The target is ABC-three component system middle component 6, from Enterobacterales: MILPSKNIKPADSIICSGAYVMDIILNAGRLTFDDILSSLNSVYPKKLNSEQLNLTINFLYILGRIDIKNDEIFATDL

The starting binder is a nanobody of 121 residues: EVQLVESGGGVVQPGGSLRLSCAASGFTLSNYYISWVRQAPGKGPEWVSKIFDRYDLIRYADSVKGRFTISRDNSKNTLYLQMNSLRPEDTALYYCAKPRPFSENYSDDLSSQGTLVTVSS

Predicted complex (target, then binder):
């Protein structure tokens, strides 16, 4: 039986990357997925892949913090 | 007051070069994603290039890659677009734009009035 590793905390990773995605979008207005990924990875030693960013984007969308129009992601005003 | 003022447009022959300038006042350029946008006659707006130093983002539209270079002089709070190897299809009104937070539409951007670039033989 293999016990789950505590070295990976997906919810904490999504919360951390979610905060950075919000900062990027709030200062940029509208960005494509690829521009968000490039911007996020320019400041972190640990690079995210497309799957990890997609989870983060979906998380923020479910929370009602972002929306998508014409393949661009933008912050929603609550 | 927050303003963007552009300059440097004109008429040039194909293969020529122009440098556009966009001076900002009322805010610090390096804190934001700033873009060059163009609008050709009878067409909608098309982004050309964007820059944001904080995240090392510099991007170009495929139609201008290798010919246009975006840059910034922070001491003058001024954005530049160096346009080389100009083609007739580059003819457009060029302006710089700063997106607003929570904006889903380009019409909400803070933008300059625009400068006409005409490339014709």
């Amino acid at each position: 039986m293999i016990l789950p590793s505590k070295n990976i905390k997906p919810a904490d990773s999504i919360i951390c990357s979610g905060a950075y995605v919000m900062d990027i979008i709030l200062n940029a207005g509208r960005l494509t997925f690829d521009d968000i990924l490039s911007s996020l990875n320019s400041v972190y030693p640990k690079k995210l892949n497309s799957e990890q960013l997609n989870l983060t984007i979906n998380f923020l969308y479910i929370l009602g913090r972002i929306d998508i129009k014409n393949d661009e992601i933008f912050a929603t005003d609550l | 007051e927050v303003q963007l003022v552009e300059s440097g447009g004109g008429v040039v022959q194909p293969g020529g070069s122009l440098r556009l300038s966009c001076a900002a006042s009322g805010f610090t350029l390096s804190n934001y994603y700033i873009s060059w946008v163009r609008q050709a006659p009878g067409k909608g707006p098309e982004w050309v290039s964007k820059i944001f130093d904080r995240y090392d983002l510099i991007r170009y539209a495929d139609s201008v890659k290798g010919r246009f270079t975006i840059s910034r002089d922070n001491s003058k709070n001024t954005l530049y677009l160096q346009m080389n190897s100009l083609r007739p299809e580059d003819t457009a009104l060029y302006y710089c734009a700063k997106p607003r937070p929570f904006s889903e539409n380009y019409s909400d951007d803070l933008s300059s009035q625009g400068t006409l670039v005409t490339v014709s033989s």

The site on the target takes in helical residues from Tyr20 to Val43, a loop from Gly29 to Leu31, and strand and loop residues from Lys69 to Asp77. Numbering runs sequentially along each chain, with no antibody scheme. Every structure here is computed rather than measured, as is every call on whether binding rises, falls or holds. Each variant is built on and compared with the best design so far, the incumbent, beginning with a nanobody that cannot be confidently placed on the target.

## Serine at 55

Does Y55S weaken the interaction between binder and target? No, the predicted interaction is essentially unaffected. The binder's Ser55 rests against target Ser39 and makes a backbone hydrogen bond to Ser42. The starting design offers no reliable contacts for comparison, and it remains the incumbent.

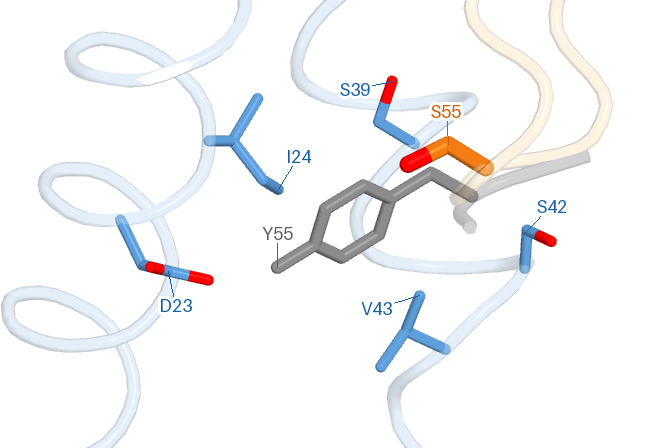
Y55S, with the old side chain in gray, the new one in orange, and target Asp23, Ile24, Ser39, Ser42 and Val43 in blue. These views use one predicted model apiece and draw its polar contacts as dashes; some don't hold up in repeat predictions, and the text doesn't count them.

## Histidine at 50

What's the verdict on K50H? Unfavourable, with weaker predicted binding. Histidine is shorter than lysine and usually uncharged, but neither design settles into a trustworthy pose, so contacts cannot explain the loss.

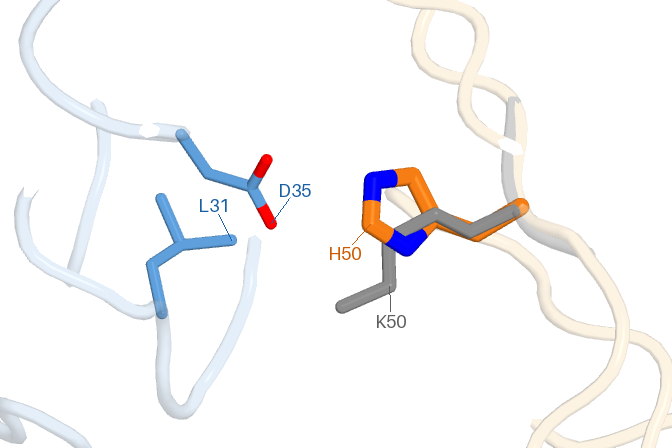
K50H beside target Leu31 and Asp35.

## Glutamate at 50, serine at 99

K50E with P99S: keep or toss? Toss; modelled binding worsens. One mutation reverses a charge and the other frees a backbone that proline restrains. With the binder's placement uncertain before and after, either could be responsible.

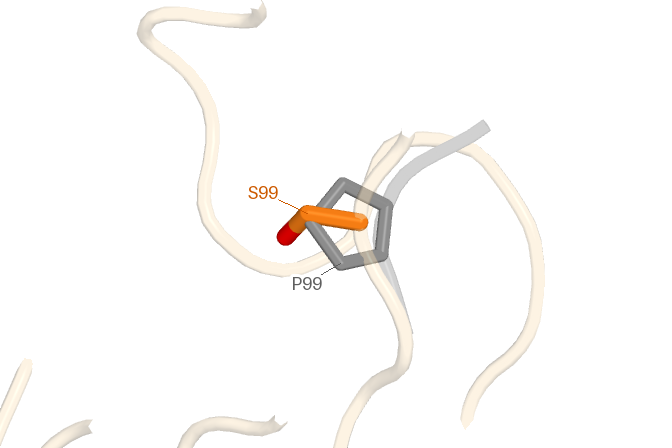
P99S, with the old binder laid onto the new pose and no target residue near enough to draw.

## Glycine at 102

Does F102G loosen the binder's hold? No, it is predicted to bind about as well, and the incumbent stays. Both designs lack a dependable pose, so this says little about what the ring could offer a well-seated binder.

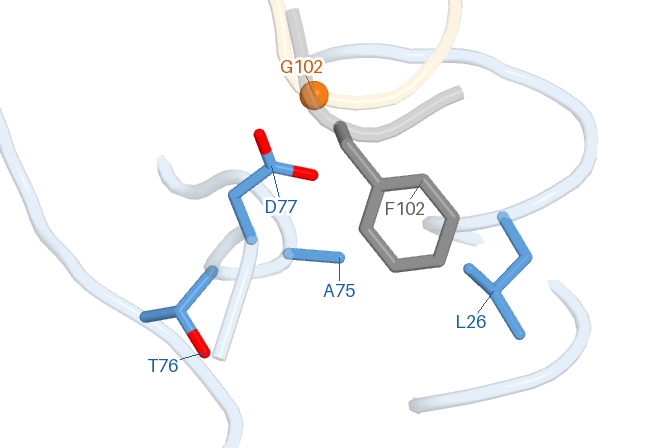
F102G beside target Leu26, Ala75, Thr76 and Asp77.

## Glutamate at 33

How does Y33E fare? Favourably: predicted binding improves, and this variant becomes the incumbent. The binder now has a confident placement, with its Glu33 lying against target Ala28 and hydrogen bonding to Asn27, backbone to backbone. That bond needs no particular side chain, so the gain may come from shedding a bulky ring more than from adding a charge.

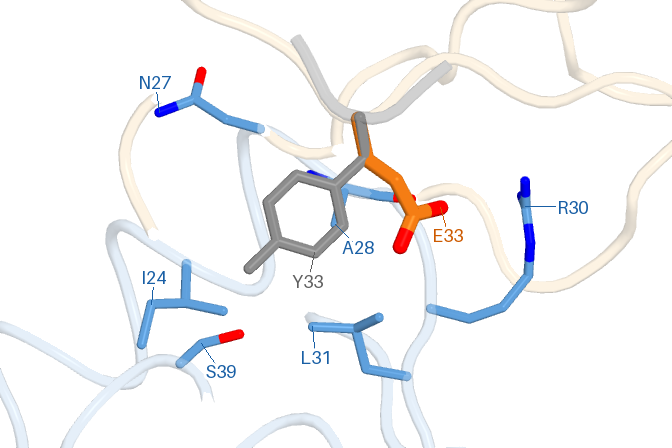
Y33E among target residues including Asn27, Ala28, Arg30 and Leu31.

## Proline at 104

Is E104P one to keep or toss? Either, since computed binding is about the same. The binder's Glu104 forms a salt bridge with target Lys69 and leans on Phe74. Proline gives up the bridge but nestles against both residues, while binder Tyr106 gains contact with target Glu72. The trade appears even, and the incumbent retains Glu104.

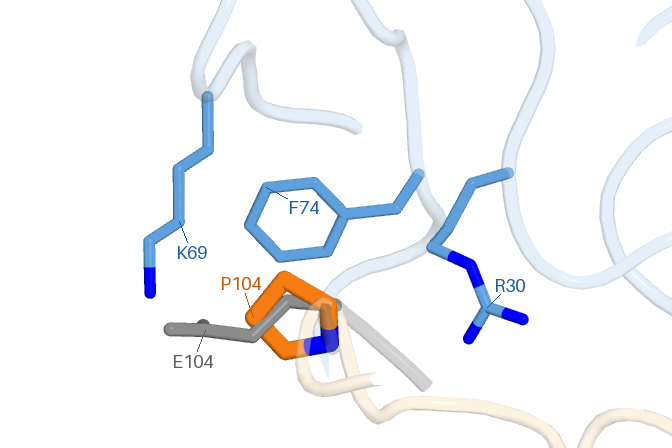
E104P beside target Arg30, Lys69 and Phe74.

## Leucine at 99, lysine at 102

Do P99L and F102K together weaken the interaction? Yes, the predicted loss is large. In the incumbent, Pro99 touches target Ala28, and the binder's Phe102 lies across target Leu26, Ala75, Thr76 and Asp77. The variant has no reliable pose. A charged lysine is plausibly a poor substitute for that ring, though losing proline's rigidity may also matter.

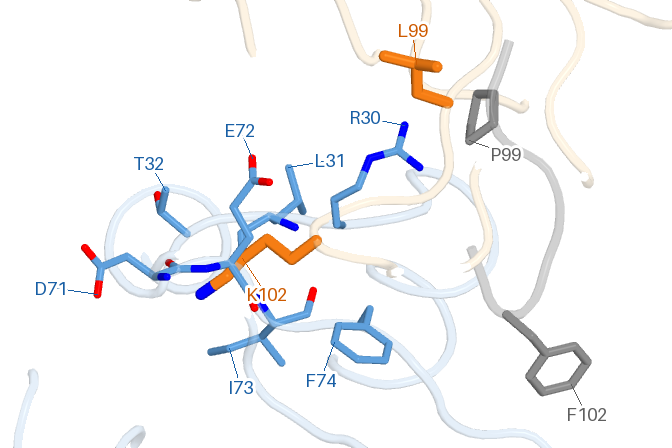
F102K and P99L laid onto the earlier design's pose, with target residues including Arg30, Leu31, Glu72 and Phe74.

## Glutamate at 52

What's the verdict on F52E? Strongly unfavourable, with much weaker binding expected. The binder's Phe52 sits against Ile24, Asn27 and Ala28 on a target helix, and with glutamate there the complex becomes uncertain. This largely nonpolar patch probably needs a broad, hydrophobic partner.

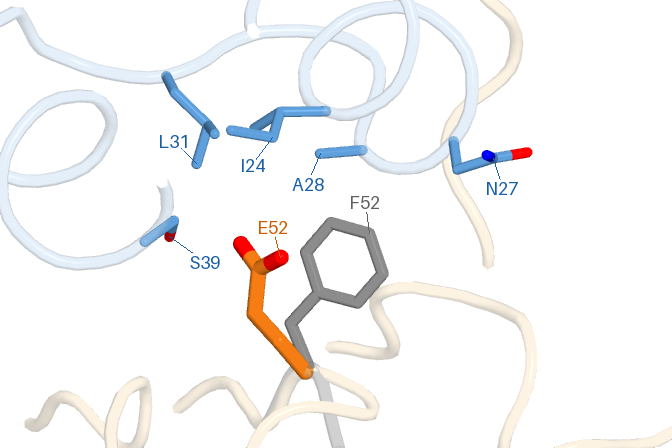
F52E laid onto the earlier design's pose, with target residues including Ile24, Asn27 and Ala28.

## Lysine at 54, proline at 104

R54K with E104P: keep or toss? Keep; predicted binding improves, and both mutations pass into the new incumbent. The binder's Lys54 preserves arginine's salt bridge with target Asp23. Its Pro104 again trades a bridge for close contact with target Lys69 while staying on Phe74, and binder Tyr106 again meets target Glu72. Since E104P alone is neutral, the gain presumably comes from lysine or from the pairing, but the contacts don't show how.

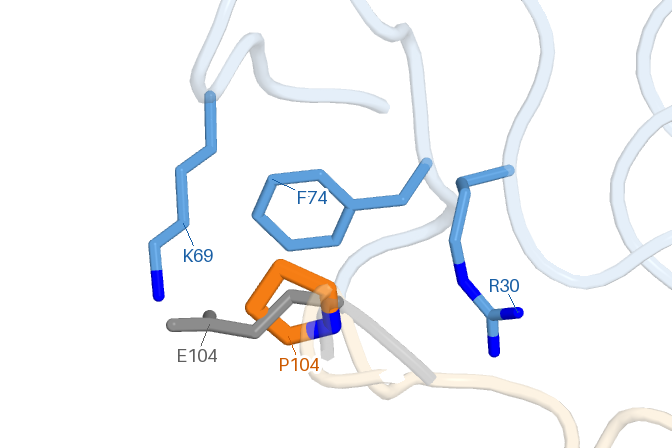
The E104P mutation of this pair, with target Arg30, Lys69 and Phe74.

## Threonine at 52

Does F52T weaken the interaction? Yes, modelled binding falls sharply. Without the binder's ring against target Ile24, Asn27 and Ala28, no convincing pose emerges. Uncharged threonine fares badly just as glutamate does, which suggests that the missing ring is the common problem.

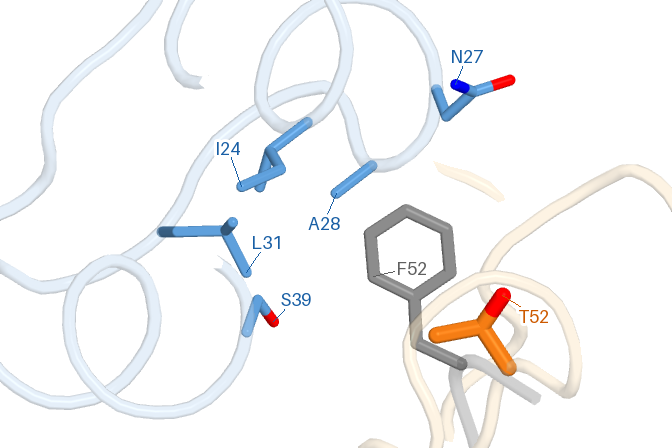
F52T beside target Ile24, Asn27, Ala28, Leu31 and Ser39.

## Histidine at 54

How does K54H come out? Unfavourably, with weaker computed binding. The binder's Lys54 makes a salt bridge with target Asp23, whereas histidine only grazes target Val43. Arginine and lysine both form the bridge, so length and a dependable positive charge seem to be what count.

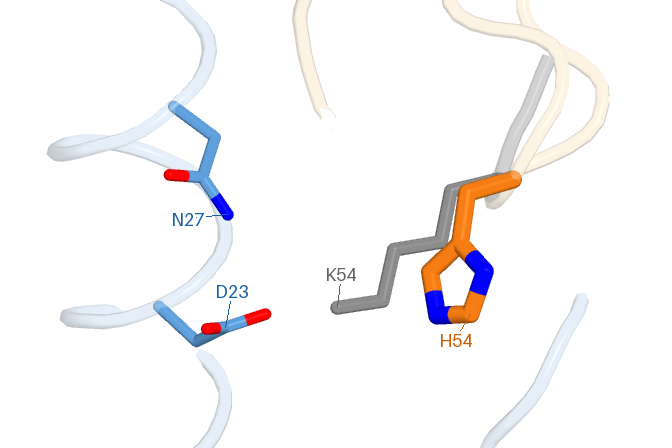
K54H beside target Asp23 and Asn27.

## Tyrosine at 50, glycine at 102

Should K50Y with F102G be kept or tossed? Tossed; predicted binding is far worse, and the binder's position is no longer clear. The mutations remove the salt bridge from binder Lys50 to target Asp35, along with the ring covering target Leu26 and Ala75 to Asp77. F102G is neutral in the poorly placed starting design, but that need not hold here, so the blame cannot be divided.

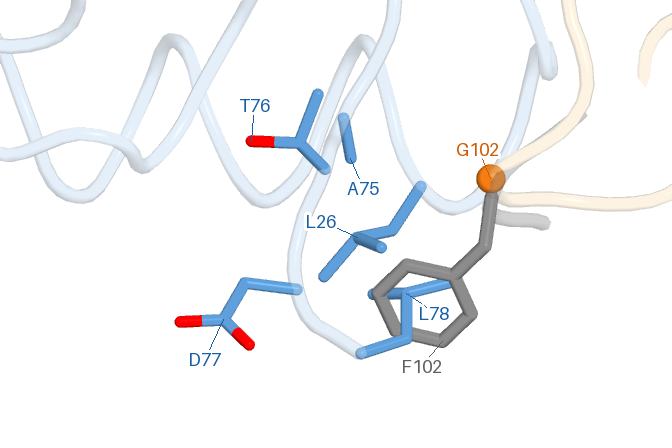
F102G with target Leu26, Ala75, Thr76, Asp77 and Leu78.

## Serine at 32

Does Y32S cost the binder some grip? Yes, the modelled interaction weakens. The binder's Tyr32 rests on target Asn27, which serine hardly reaches. Binder Glu33 also loses its backbone bond to that asparagine, binder Phe52 leaves target Ile24, and binder Pro99 shifts from target Ala28 to Arg30. The tyrosine may help hold its neighbours in place.

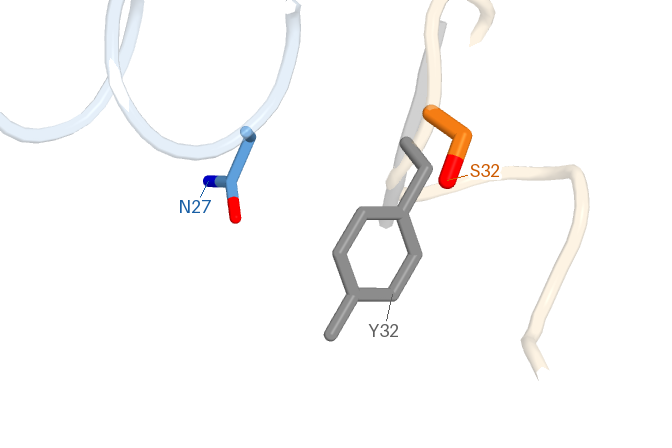
Y32S beside target Asn27.

## Methionine at 100

What's the verdict on R100M? Neutral, with predicted binding essentially unchanged. Arginine and methionine alike only brush target Gly29 and Arg30, so this binder side chain probably contributes little. The incumbent keeps Arg100.

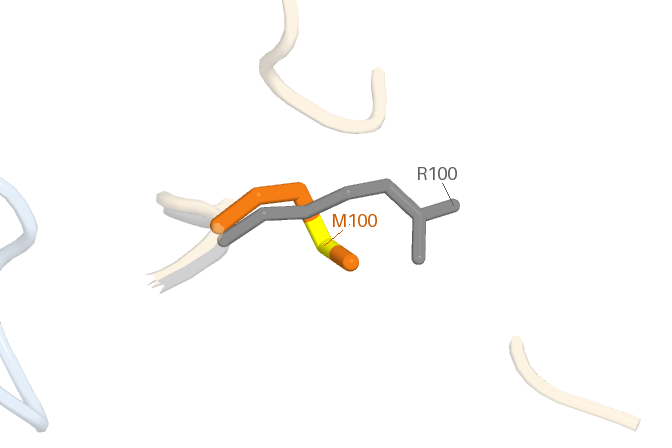
R100M, with no target residue close enough to draw.

## Asparagine at 32

Y32N: keep or toss, binding-wise? Toss; binding is expected to worsen. Like serine, asparagine makes scant contact with target Asn27. Again binder Glu33 loses its backbone bond, binder Phe52 parts from target Ile24, and binder Pro99 meets target Arg30. The backbone bond from binder Ser103 to that arginine goes too. Smaller polar side chains apparently cannot supply the ring's support.

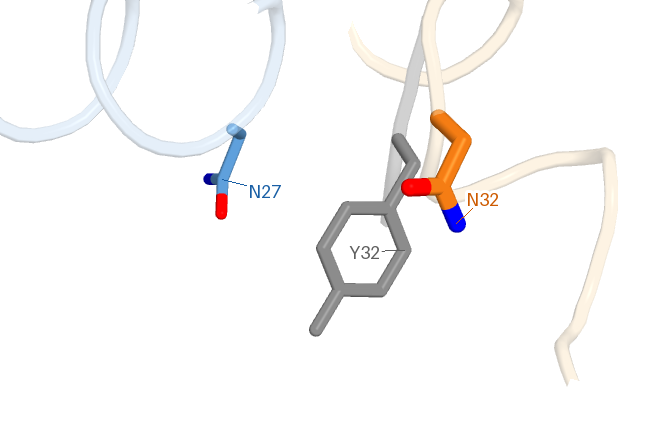
Y32N beside target Asn27.

## Arginine at 55

Does Y55R weaken the interaction? Yes, by a wide predicted margin. The incumbent's Tyr55 fits against target Ile24, Ser39 and Val43, with a hydrogen bond to Asp23 and a backbone hydrogen bond to Ser42. Arginine leaves no credible pose. Serine is tolerated in the starting design, so a long, charged side chain may be the trouble, although the two backgrounds differ.

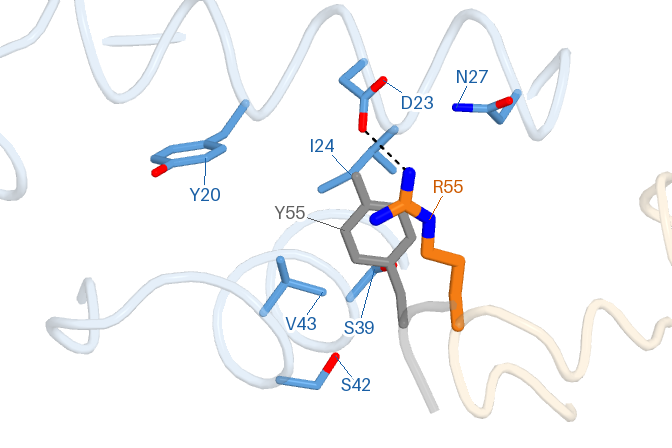
Y55R among target residues including Asp23, Ile24, Ser39, Ser42 and Val43.

## Tryptophan at 99, glutamate at 106

What's the call on P99W with Y106E? Very unfavourable: computed binding drops steeply and the pose becomes unreliable. Tryptophan may be too large for the spot where binder Pro99 meets target Ala28. The binder's Tyr106 lies against target Arg30 and Glu72, hydrogen bonding to the latter, and a glutamate there could be repelled by that acid. Either mutation, or both, could cause the loss.

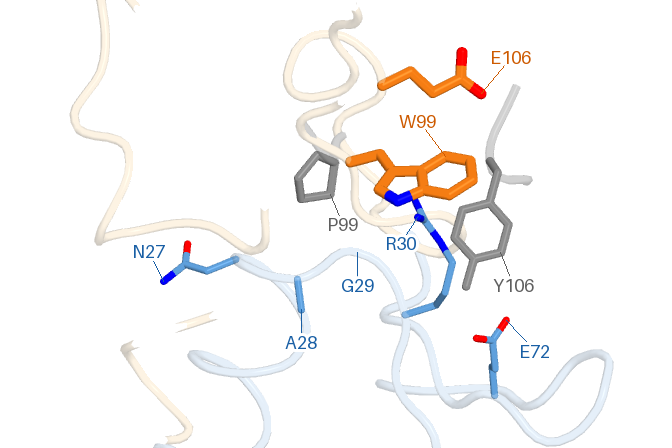
P99W and Y106E laid onto the earlier design's pose, with target Asn27, Ala28, Gly29, Arg30 and Glu72.

## Leucine at 33

E33L: keep or toss? Keep; predicted binding improves greatly, making this the incumbent. The binder's Leu33 retains the backbone bond with target Asn27 and the contact with Ala28, and also reaches target Leu31. Binder Arg100 gains a backbone hydrogen bond to target Arg30. Leucine seems to suit this nonpolar spot by avoiding both tyrosine's bulk and glutamate's charge.

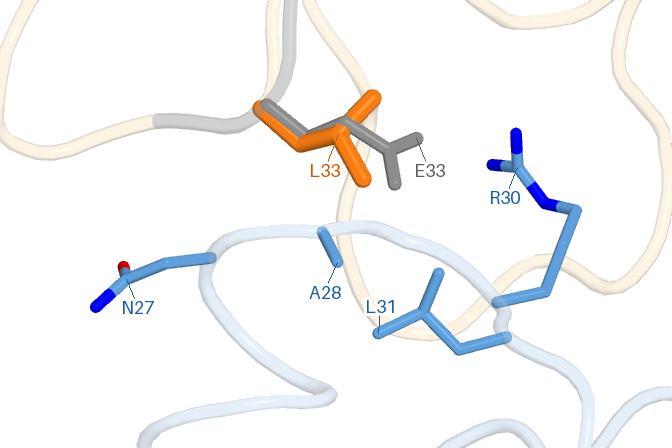
E33L beside target Asn27, Ala28, Arg30 and Leu31.

## What this target wants

The best design overall carries Y33L, R54K and E104P relative to the start. It is predicted to bind far better, with a confidently modelled interface.

Its sequence is: EVQLVESGGGVVQPGGSLRLSCAASGFTLSNYLISWVRQAPGKGPEWVSKIFDKYDLIRYADSVKGRFTISRDNSKNTLYLQMNSLRPEDTALYYCAKPRPFSPNYSDDLSSQGTLVTVSS

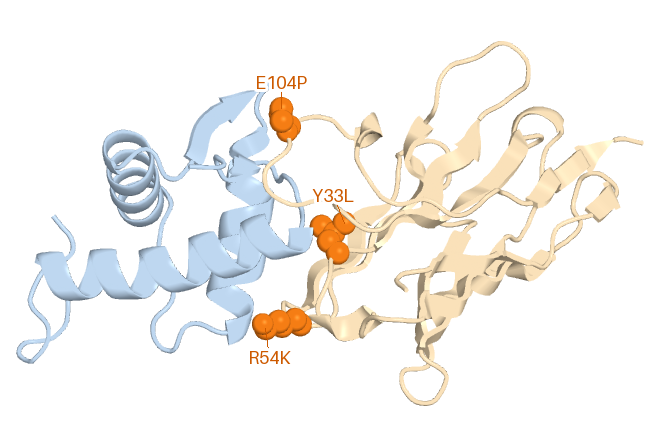
The whole final complex, with the target in pale blue, the binder in pale orange and the side chains that differ from the start as orange spheres.

The predictions favor a hydrophobic centre over target Ile24, Asn27, Ala28 and Leu31. On the binder, that means a medium-sized nonpolar side chain at 33, flanked by aromatic rings at 32, 52 and 55. Around this centre they favor long, positive side chains facing the target's acids: binder Lys54 for Asp23, and binder Lys50 for Asp35. In the final model, binder Arg59 also pairs with target Asp35 and binder Asp109 with target Arg30, though no variant tests them.

In the binder's long loop, the predictions support keeping Pro99, Phe102 and Tyr106, with the caveat that the losses there all come from paired mutations. Positions 100 and 104 look more forgiving. The changes to avoid, on this computed evidence, are small or charged replacements for the central rings, histidine in place of the bridging lysines, and a bulky ring or a charge at 33.